The target is the SWIB/MDM2 domain of Arabidopsis thaliana zinc finger CCCH domain-containing protein 19.

Target sequence: SDETMEWASKELLDLVVHMRRGDRSFLPMLEVQTLLLAYIKRYNLRDPRRKSQVICDSRLQNLFGKSHVGHFEMLNLLDSHFLK

Starting nanobody binder, numbered sequentially: DVQLVESGGGLVQPGGSLRLSCAASGFTSPPPVSGWFRQAPGKEREFIGAIRKSGGTTYYAVSEKGRFTISRDNSKNTLYLQMNSLRPEDTAVYYCAADPDRTRISVFSEFYSYWGQGTLVTVSS

All structures and effects on binding described here are computed predictions, not measurements.

## Candidate 1

The binder edits are Tyr59→Phe in CDR2 and Arg104→Tyr, Glu110→Leu and Phe111→Tyr in CDR3. Tyr59 touches target Leu30, Arg104 meets target Leu75 and Asp79, Glu110 meets target Arg46 and His71, and Phe111 rests on target Phe72 and Leu75. Is predicted binding tightened or loosened?

Result: Greatly loosened, so the starting design remains the running best. Tyr104 hydrogen bonds to target Asn76, but the salt bridges from 104 to target Asp79 and from 110 to target Arg46 disappear, which may contribute.

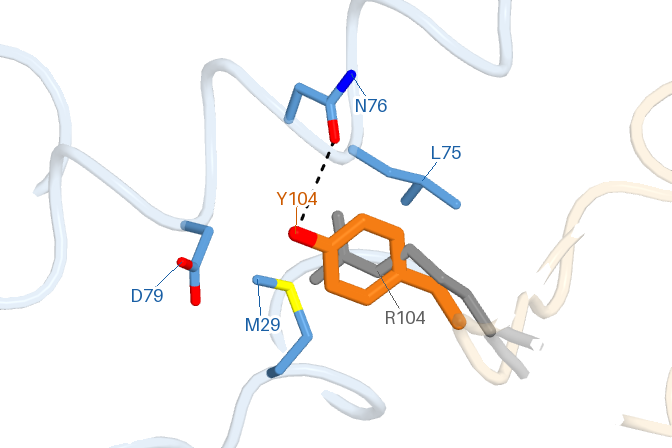
Arg104→Tyr near target Leu75, Asn76 and Asp79, with the old side chain gray, the new one orange and target residues blue. The close-ups each come from a single predicted structure, whose polar contacts are dashed; the text goes by what most predictions agree on, which may be fewer bonds.

## Candidate 2

CDR3 takes Asp99→Glu, Arg104→Phe, Glu110→Arg and Phe111→Arg. Asp99 has no steady partner, while the others touch target Arg46, His71, Phe72, Leu75 and Asp79 between them. Is predicted binding up, down or flat?

Result: Far down, and the binder cannot be placed with confidence. Arginine plausibly suits neither the positive charge of target Arg46 nor the hydrophobic surface of target Phe72 and Leu75.

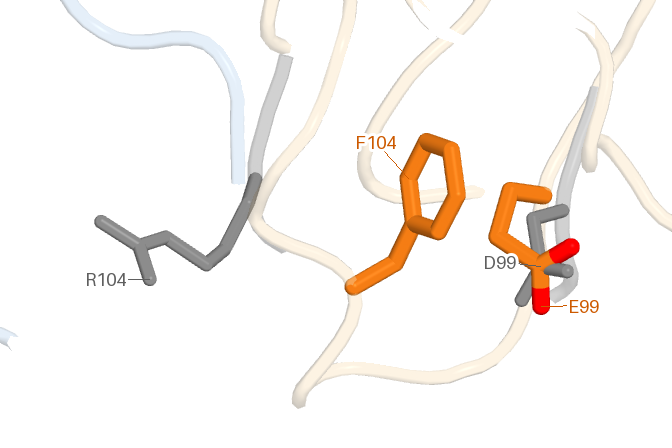
Arg104→Phe and Asp99→Glu, with the old binder laid onto the new pose and no target residue close enough to draw.

## Candidate 3

Pro30→Ser and Pro32→Leu in CDR1 join Ser54→Ile in CDR2 and Phe111→Trp. Only Phe111 has steady contacts, with target Phe72 and Leu75. In which direction, if any, does predicted binding move?

Result: Downward. Trp111 keeps those partners, but binder Ile105 loses its backbone hydrogen bond to target Gln33. The larger ring may nudge CDR3, although replacing prolines could also alter the binder's shape.

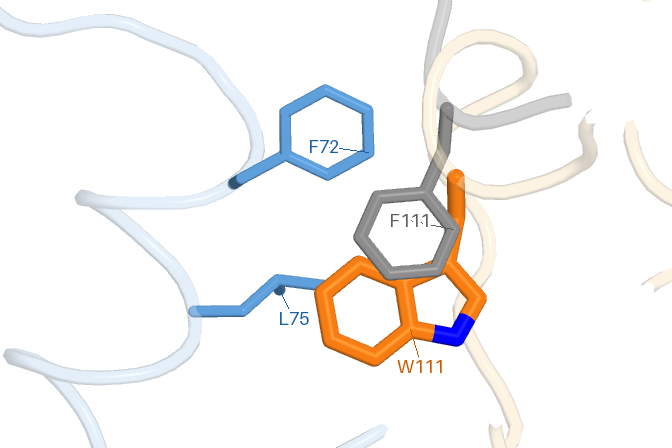
Phe111→Trp beside target Phe72 and Leu75.

## Candidate 4

The edits are Asp101→Glu and Arg104→Glu in CDR3. Asp101 makes no lasting contact; Arg104 hydrogen bonds to the backbone of target Leu75 and pairs with target Asp79. Would dropping this candidate mean missing a better predicted binder?

Result: No, predicted binding declines. Glu104 has no steady contact, perhaps because target Asp79 repels it. In the binder's framework, Glu44 loses its salt bridge to target Arg46 and Val62 leaves target Glu31.

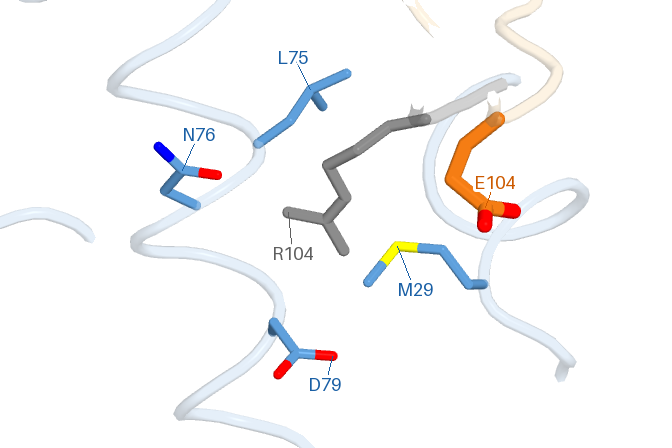
Arg104→Glu with target Leu75, Asn76 and Asp79.

## Candidate 5

Ser54→Ile changes a residue without steady contacts, and Arg104→Met changes the partner of target Leu75 and Asp79. Is modelled binding tightened or loosened?

Result: Slightly tightened, by the look of it, and both edits enter the running best. Met104 lies against target Asn76, while Ile54 finds no partner. The salt bridge to target Asp79 appears dispensable, and a flexible, uncharged chain may suit this helix surface, though neither edit is tested alone.

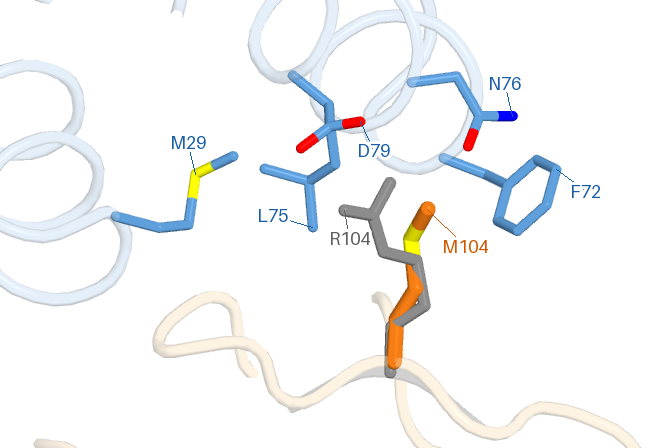
Arg104→Met with target Phe72, Leu75, Asn76 and Asp79.

## Candidate 6

Tyr59→Gln accompanies Phe108→Leu. Tyr59 touches target Leu30, and Phe108 in CDR3 sits among target Leu36, Leu37, Ile40, His71, Met74 and Leu75. Up, down or flat: where does predicted binding go?

Result: Sharply down, with no reliable arrangement of the complex. Leucine is hydrophobic too, but may be too small for the space the ring fills between the target's helices. Gln59 could share the blame.

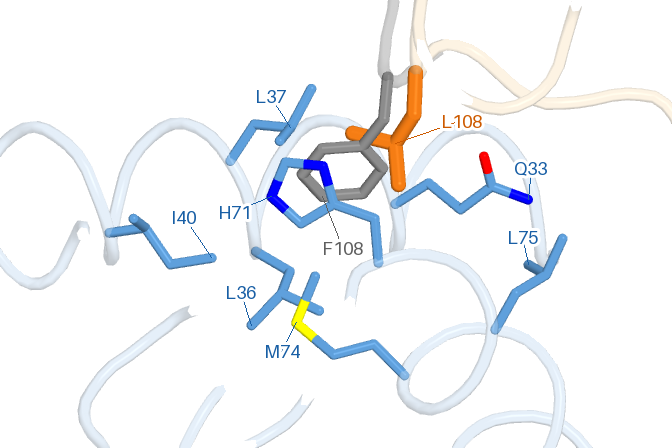
Phe108→Leu among target Leu36, Leu37, Ile40, His71, Met74 and Leu75.

## Candidate 7

This candidate carries Met104→Arg and Phe111→Trp. Met104 touches target Asn76, and Phe111 touches target His71, Phe72 and Leu75. What is the direction of any change in computed binding?

Result: Downward. Arg104 regains its salt bridge to target Asp79, but Trp111 misses target His71, binder Phe108 leaves target Ile40, and binder Ile105 loses its bond to target Gln33. As in candidate 3, tryptophan's bulk may unsettle the loop.

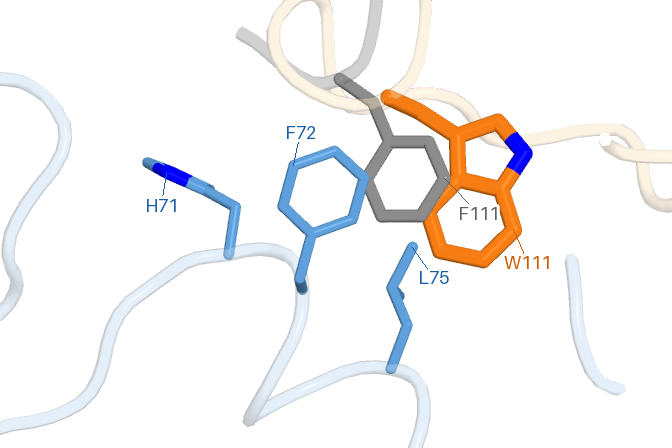
Phe111→Trp beside target His71, Phe72 and Leu75.

## Candidate 8

Arg102→Ile replaces a CDR3 contact with target Phe72, and Phe108→Asn replaces the ring in the target's hydrophobic pocket. Would passing over this pair forfeit a better predicted binder?

Result: No, predicted binding falls steeply, and the binder's position becomes uncertain. Small, polar asparagine is probably a poor match for a pocket lined largely with leucine, isoleucine and methionine, though Ile102 may also matter.

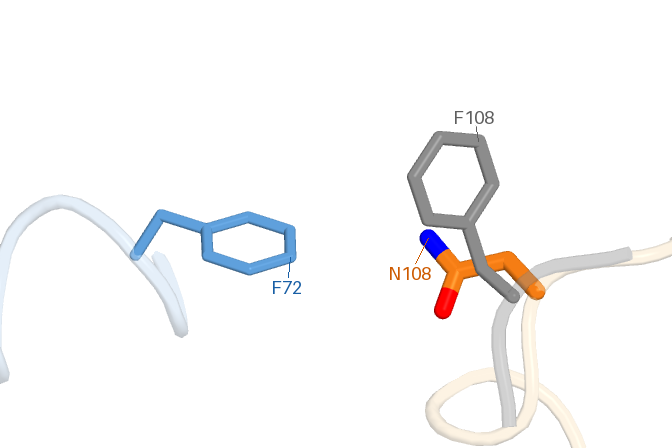
Phe108→Asn and target Phe72, with the old binder laid onto the new pose.

## Candidate 9

The edits are Pro30→Ser and Phe111→Met. Pro30 has no steady partner, while Phe111 rests on target His71, Phe72 and Leu75. Do they tighten or loosen predicted binding?

Result: They tighten it, and both join the running best. Met111 keeps the same partners, Ser30 gains none, and binder Ile105 loses touch with target Leu30. Flexible methionine may fit the surface better than a rigid ring, but the contacts alone do not explain the gain.

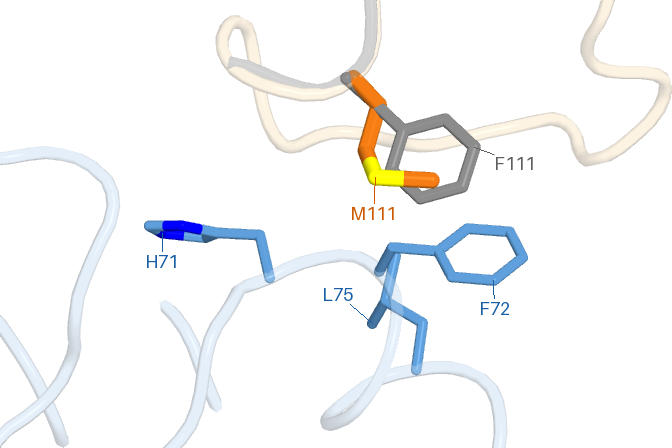
Phe111→Met beside target His71, Phe72 and Leu75.

## Candidate 10

Ile54→Ser comes with Met104→Glu. Ile54 makes no lasting contact, and Met104 now lies on target Leu75. Is expected binding up, down or flat?

Result: Far down. Glu104 loses target Leu75, and binder Glu44, Phe47 and Val62 part from target Arg46, Leu30 and Glu31, respectively. Binder Tyr59 gains contacts with target Leu30 and Glu31, suggesting that the binder shifts, possibly to keep the new negative charge away from target Asp79.

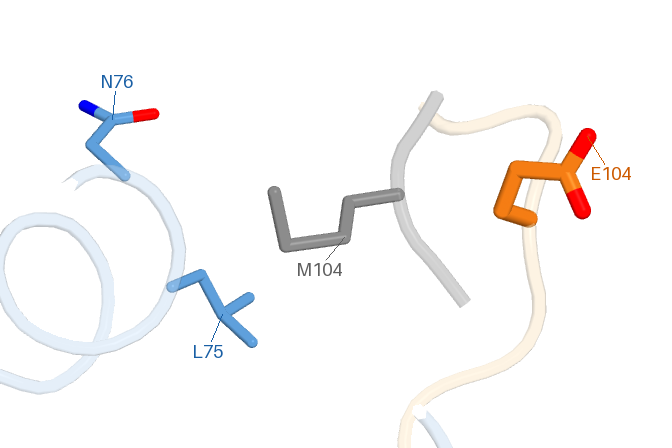
Met104→Glu with target Leu75 and Asn76.

## Candidate 11

Pro32→Leu and Asp101→Glu, at sites without steady contacts, join Met104→Glu and Met111→Trp. Both methionines touch target Leu75, and Met111 also reaches target His71 and Phe72. Which way, if any, does predicted binding shift?

Result: Steeply downward. Glu104 has no stable partner, Trp111 loses target His71, and binder Ile105 loses its bond to target Gln33. The suspected problems of charge at 104 and bulk at 111 may both apply.

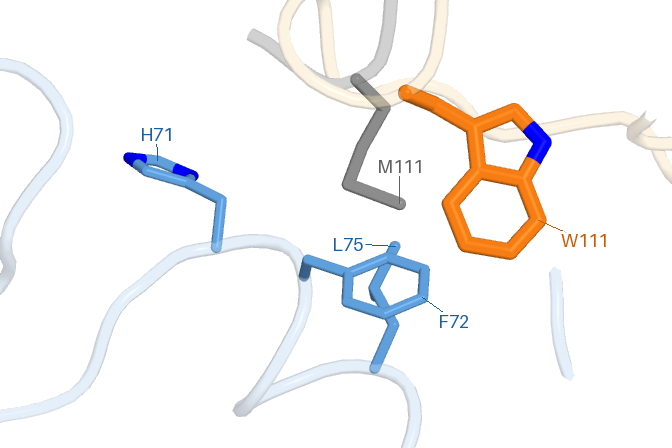
Met111→Trp beside target His71, Phe72 and Leu75.

## Candidate 12

Lys53→Trp alters a CDR2 residue with no steady contact, and Arg102→Ser shortens a side chain resting on target Phe72. Would leaving this candidate out mean missing a better predicted binder?

Result: No, it is predicted to bind about the same, and the running best stands. Trp53 finds no partner and Ser102 only grazes target Phe72, suggesting that the arginine's contact adds little.

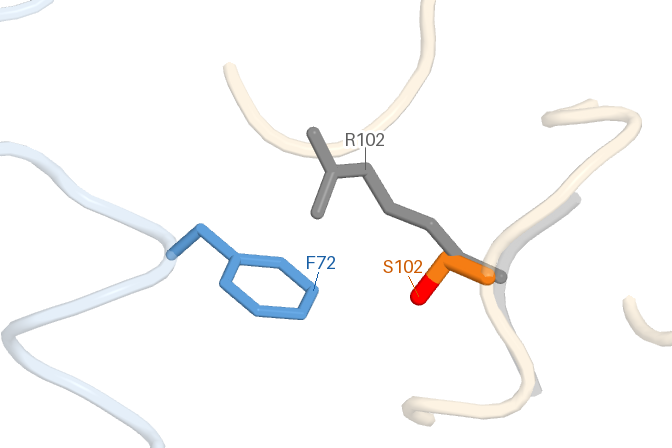
Arg102→Ser near target Phe72.

## Candidate 13

CDR3 takes Arg102→Trp, Met104→Tyr, Ile105→His and Glu110→Leu. The old residues contact target Phe72, Leu75, Gln33 and His71, respectively. Is computed binding tightened or loosened?

Result: Greatly loosened, with no trustworthy placement from which to read contacts. Several new rings close together may distort the loop, but no single cause can be identified.

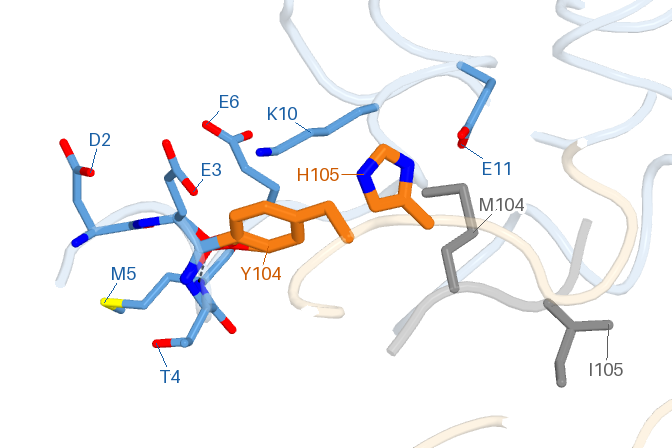
Met104→Tyr and Ile105→His near target Asp2 through Glu6, Lys10 and Glu11, with the old binder laid onto the new pose.

## Candidate 14

Here Met104→Glu and Met111→Trp are the only edits. Met104 touches target Leu75, and Met111 touches target His71, Phe72 and Leu75. Does predicted binding go up, go down or stay flat?

Result: Far down. The contacts change as in candidate 11, with Glu104 disengaged and Trp111 off target His71. This pair is therefore enough for a large predicted loss without the edits at 32 and 101.

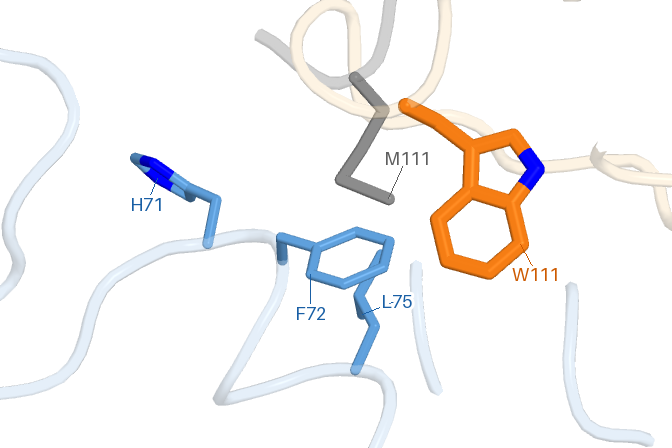
Met111→Trp with target His71, Phe72 and Leu75.

## Candidate 15

The edits are Met104→Glu, Val107→Gln, Phe108→Asn and Glu110→Tyr. Val107 lies against target Leu30, Gln33 and Leu37, Phe108 fills the pocket, and Met104 and Glu110 touch target Leu75 and His71, respectively. In what direction, if any, does modelled binding change?

Result: Strongly downward, and no dependable binding position emerges. Making so much of CDR3's hydrophobic face polar probably leaves little to match the target's nonpolar surface.

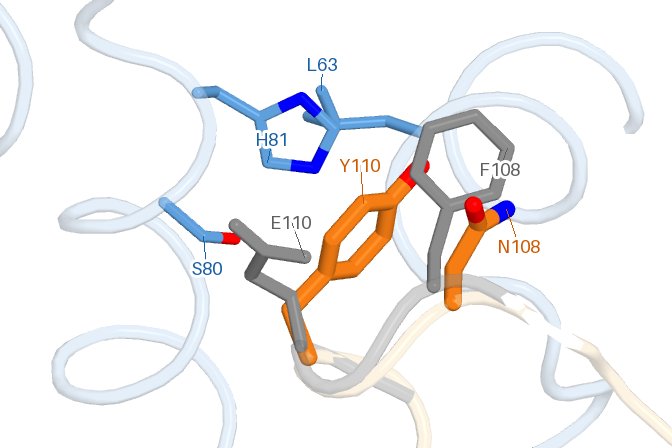
Phe108→Asn and Glu110→Tyr near target Leu63, Ser80 and His81, with the old binder laid onto the new pose.

## Candidate 16

Asp99→Glu, Asp101→Arg, Arg102→Ser and Thr103→Ser change the early part of CDR3. Only Arg102 has a steady partner, target Phe72. Would dropping this candidate mean missing a better predicted binder?

Result: Yes, it is predicted to bind better, and all four edits enter the running best. Glu99, Arg101 and Ser102 only brush target Phe72, and Ser103 has no steady contact. These contacts do not explain the gain; altered loop shape or charge might.

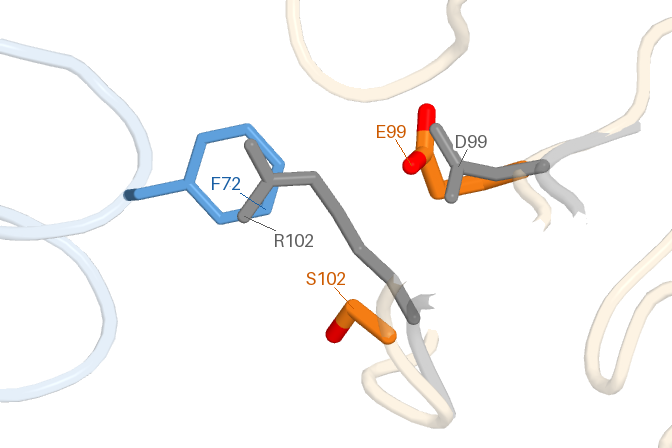
Arg102→Ser and Asp99→Glu near target Phe72.

## Candidate 17

Ser30→Pro and Ser102→Arg accompany Met104→Glu and Met111→Trp. Ser30 has no steady partner, Ser102 grazes target Phe72, and the methionines together cover target His71, Phe72 and Leu75. Is predicted binding tightened or loosened?

Result: Greatly loosened. Arg102 settles on target Phe72 and binder Glu110 pairs with target Arg46, but Glu104 disengages, Trp111 misses target His71, and binder Glu44 loses its salt bridges. Glu104 and Trp111 are the likely cause, given candidate 14.

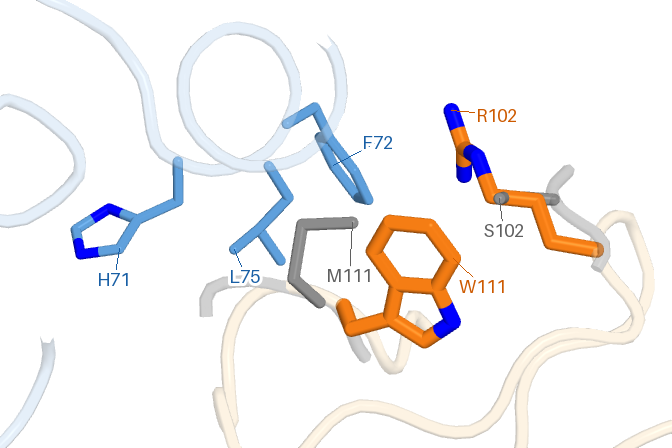
Met111→Trp and Ser102→Arg with target His71, Phe72 and Leu75.

## The overall best

Candidate 16 is the best design, with far better predicted binding than the start and a confidently modelled interface. It carries Pro30→Ser, Ser54→Ile, Asp99→Glu, Asp101→Arg, Arg102→Ser, Thr103→Ser, Arg104→Met and Phe111→Met.

Final sequence: DVQLVESGGGLVQPGGSLRLSCAASGFTSSPPVSGWFRQAPGKEREFIGAIRKIGGTTYYAVSEKGRFTISRDNSKNTLYLQMNSLRPEDTAVYYCAAEPRSSMISVFSEMYSYWGQGTLVTVSS

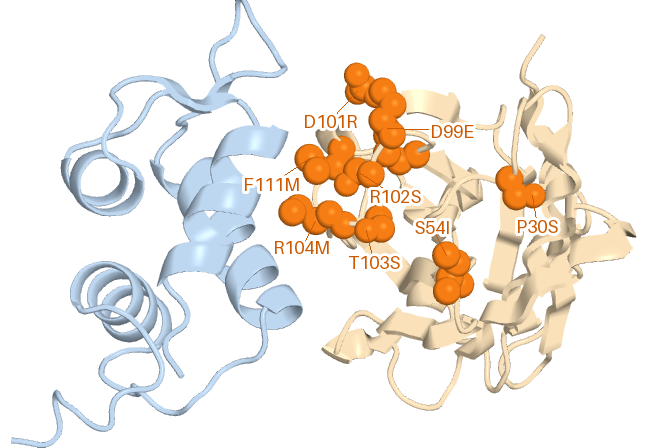
The final complex, with the target pale blue, the binder pale orange and side chains that differ from the start as orange spheres.

## What this target wants

The predictions favor a hydrophobic CDR3 face against the target's helices. At its center, binder Phe108 occupies the pocket formed by target Leu36, Leu37, Ile40, His71, Met74 and Leu75. Binder Val107 covers target Leu30 and Leu37, while binder residues 105 to 107 hydrogen bond to target Gln33.

On either side, the favored designs have flexible, uncharged side chains: Met104 on target Leu75, and Met111 on target His71, Phe72 and Leu75. They also keep Glu110 against target His71, whereas a small serine suffices at 102. In the framework, Glu44 pairs with target Lys41 and Arg46, and Phe47 and Val62 touch target Leu30 and Glu31, though no edit tests these positions.

The predictions argue against glutamate at binder position 104, tryptophan at 111, smaller or polar replacements for Phe108 and, less clearly, replacing Glu110. Because every candidate combines edits, these preferences are inferences, best supported where the same pattern recurs.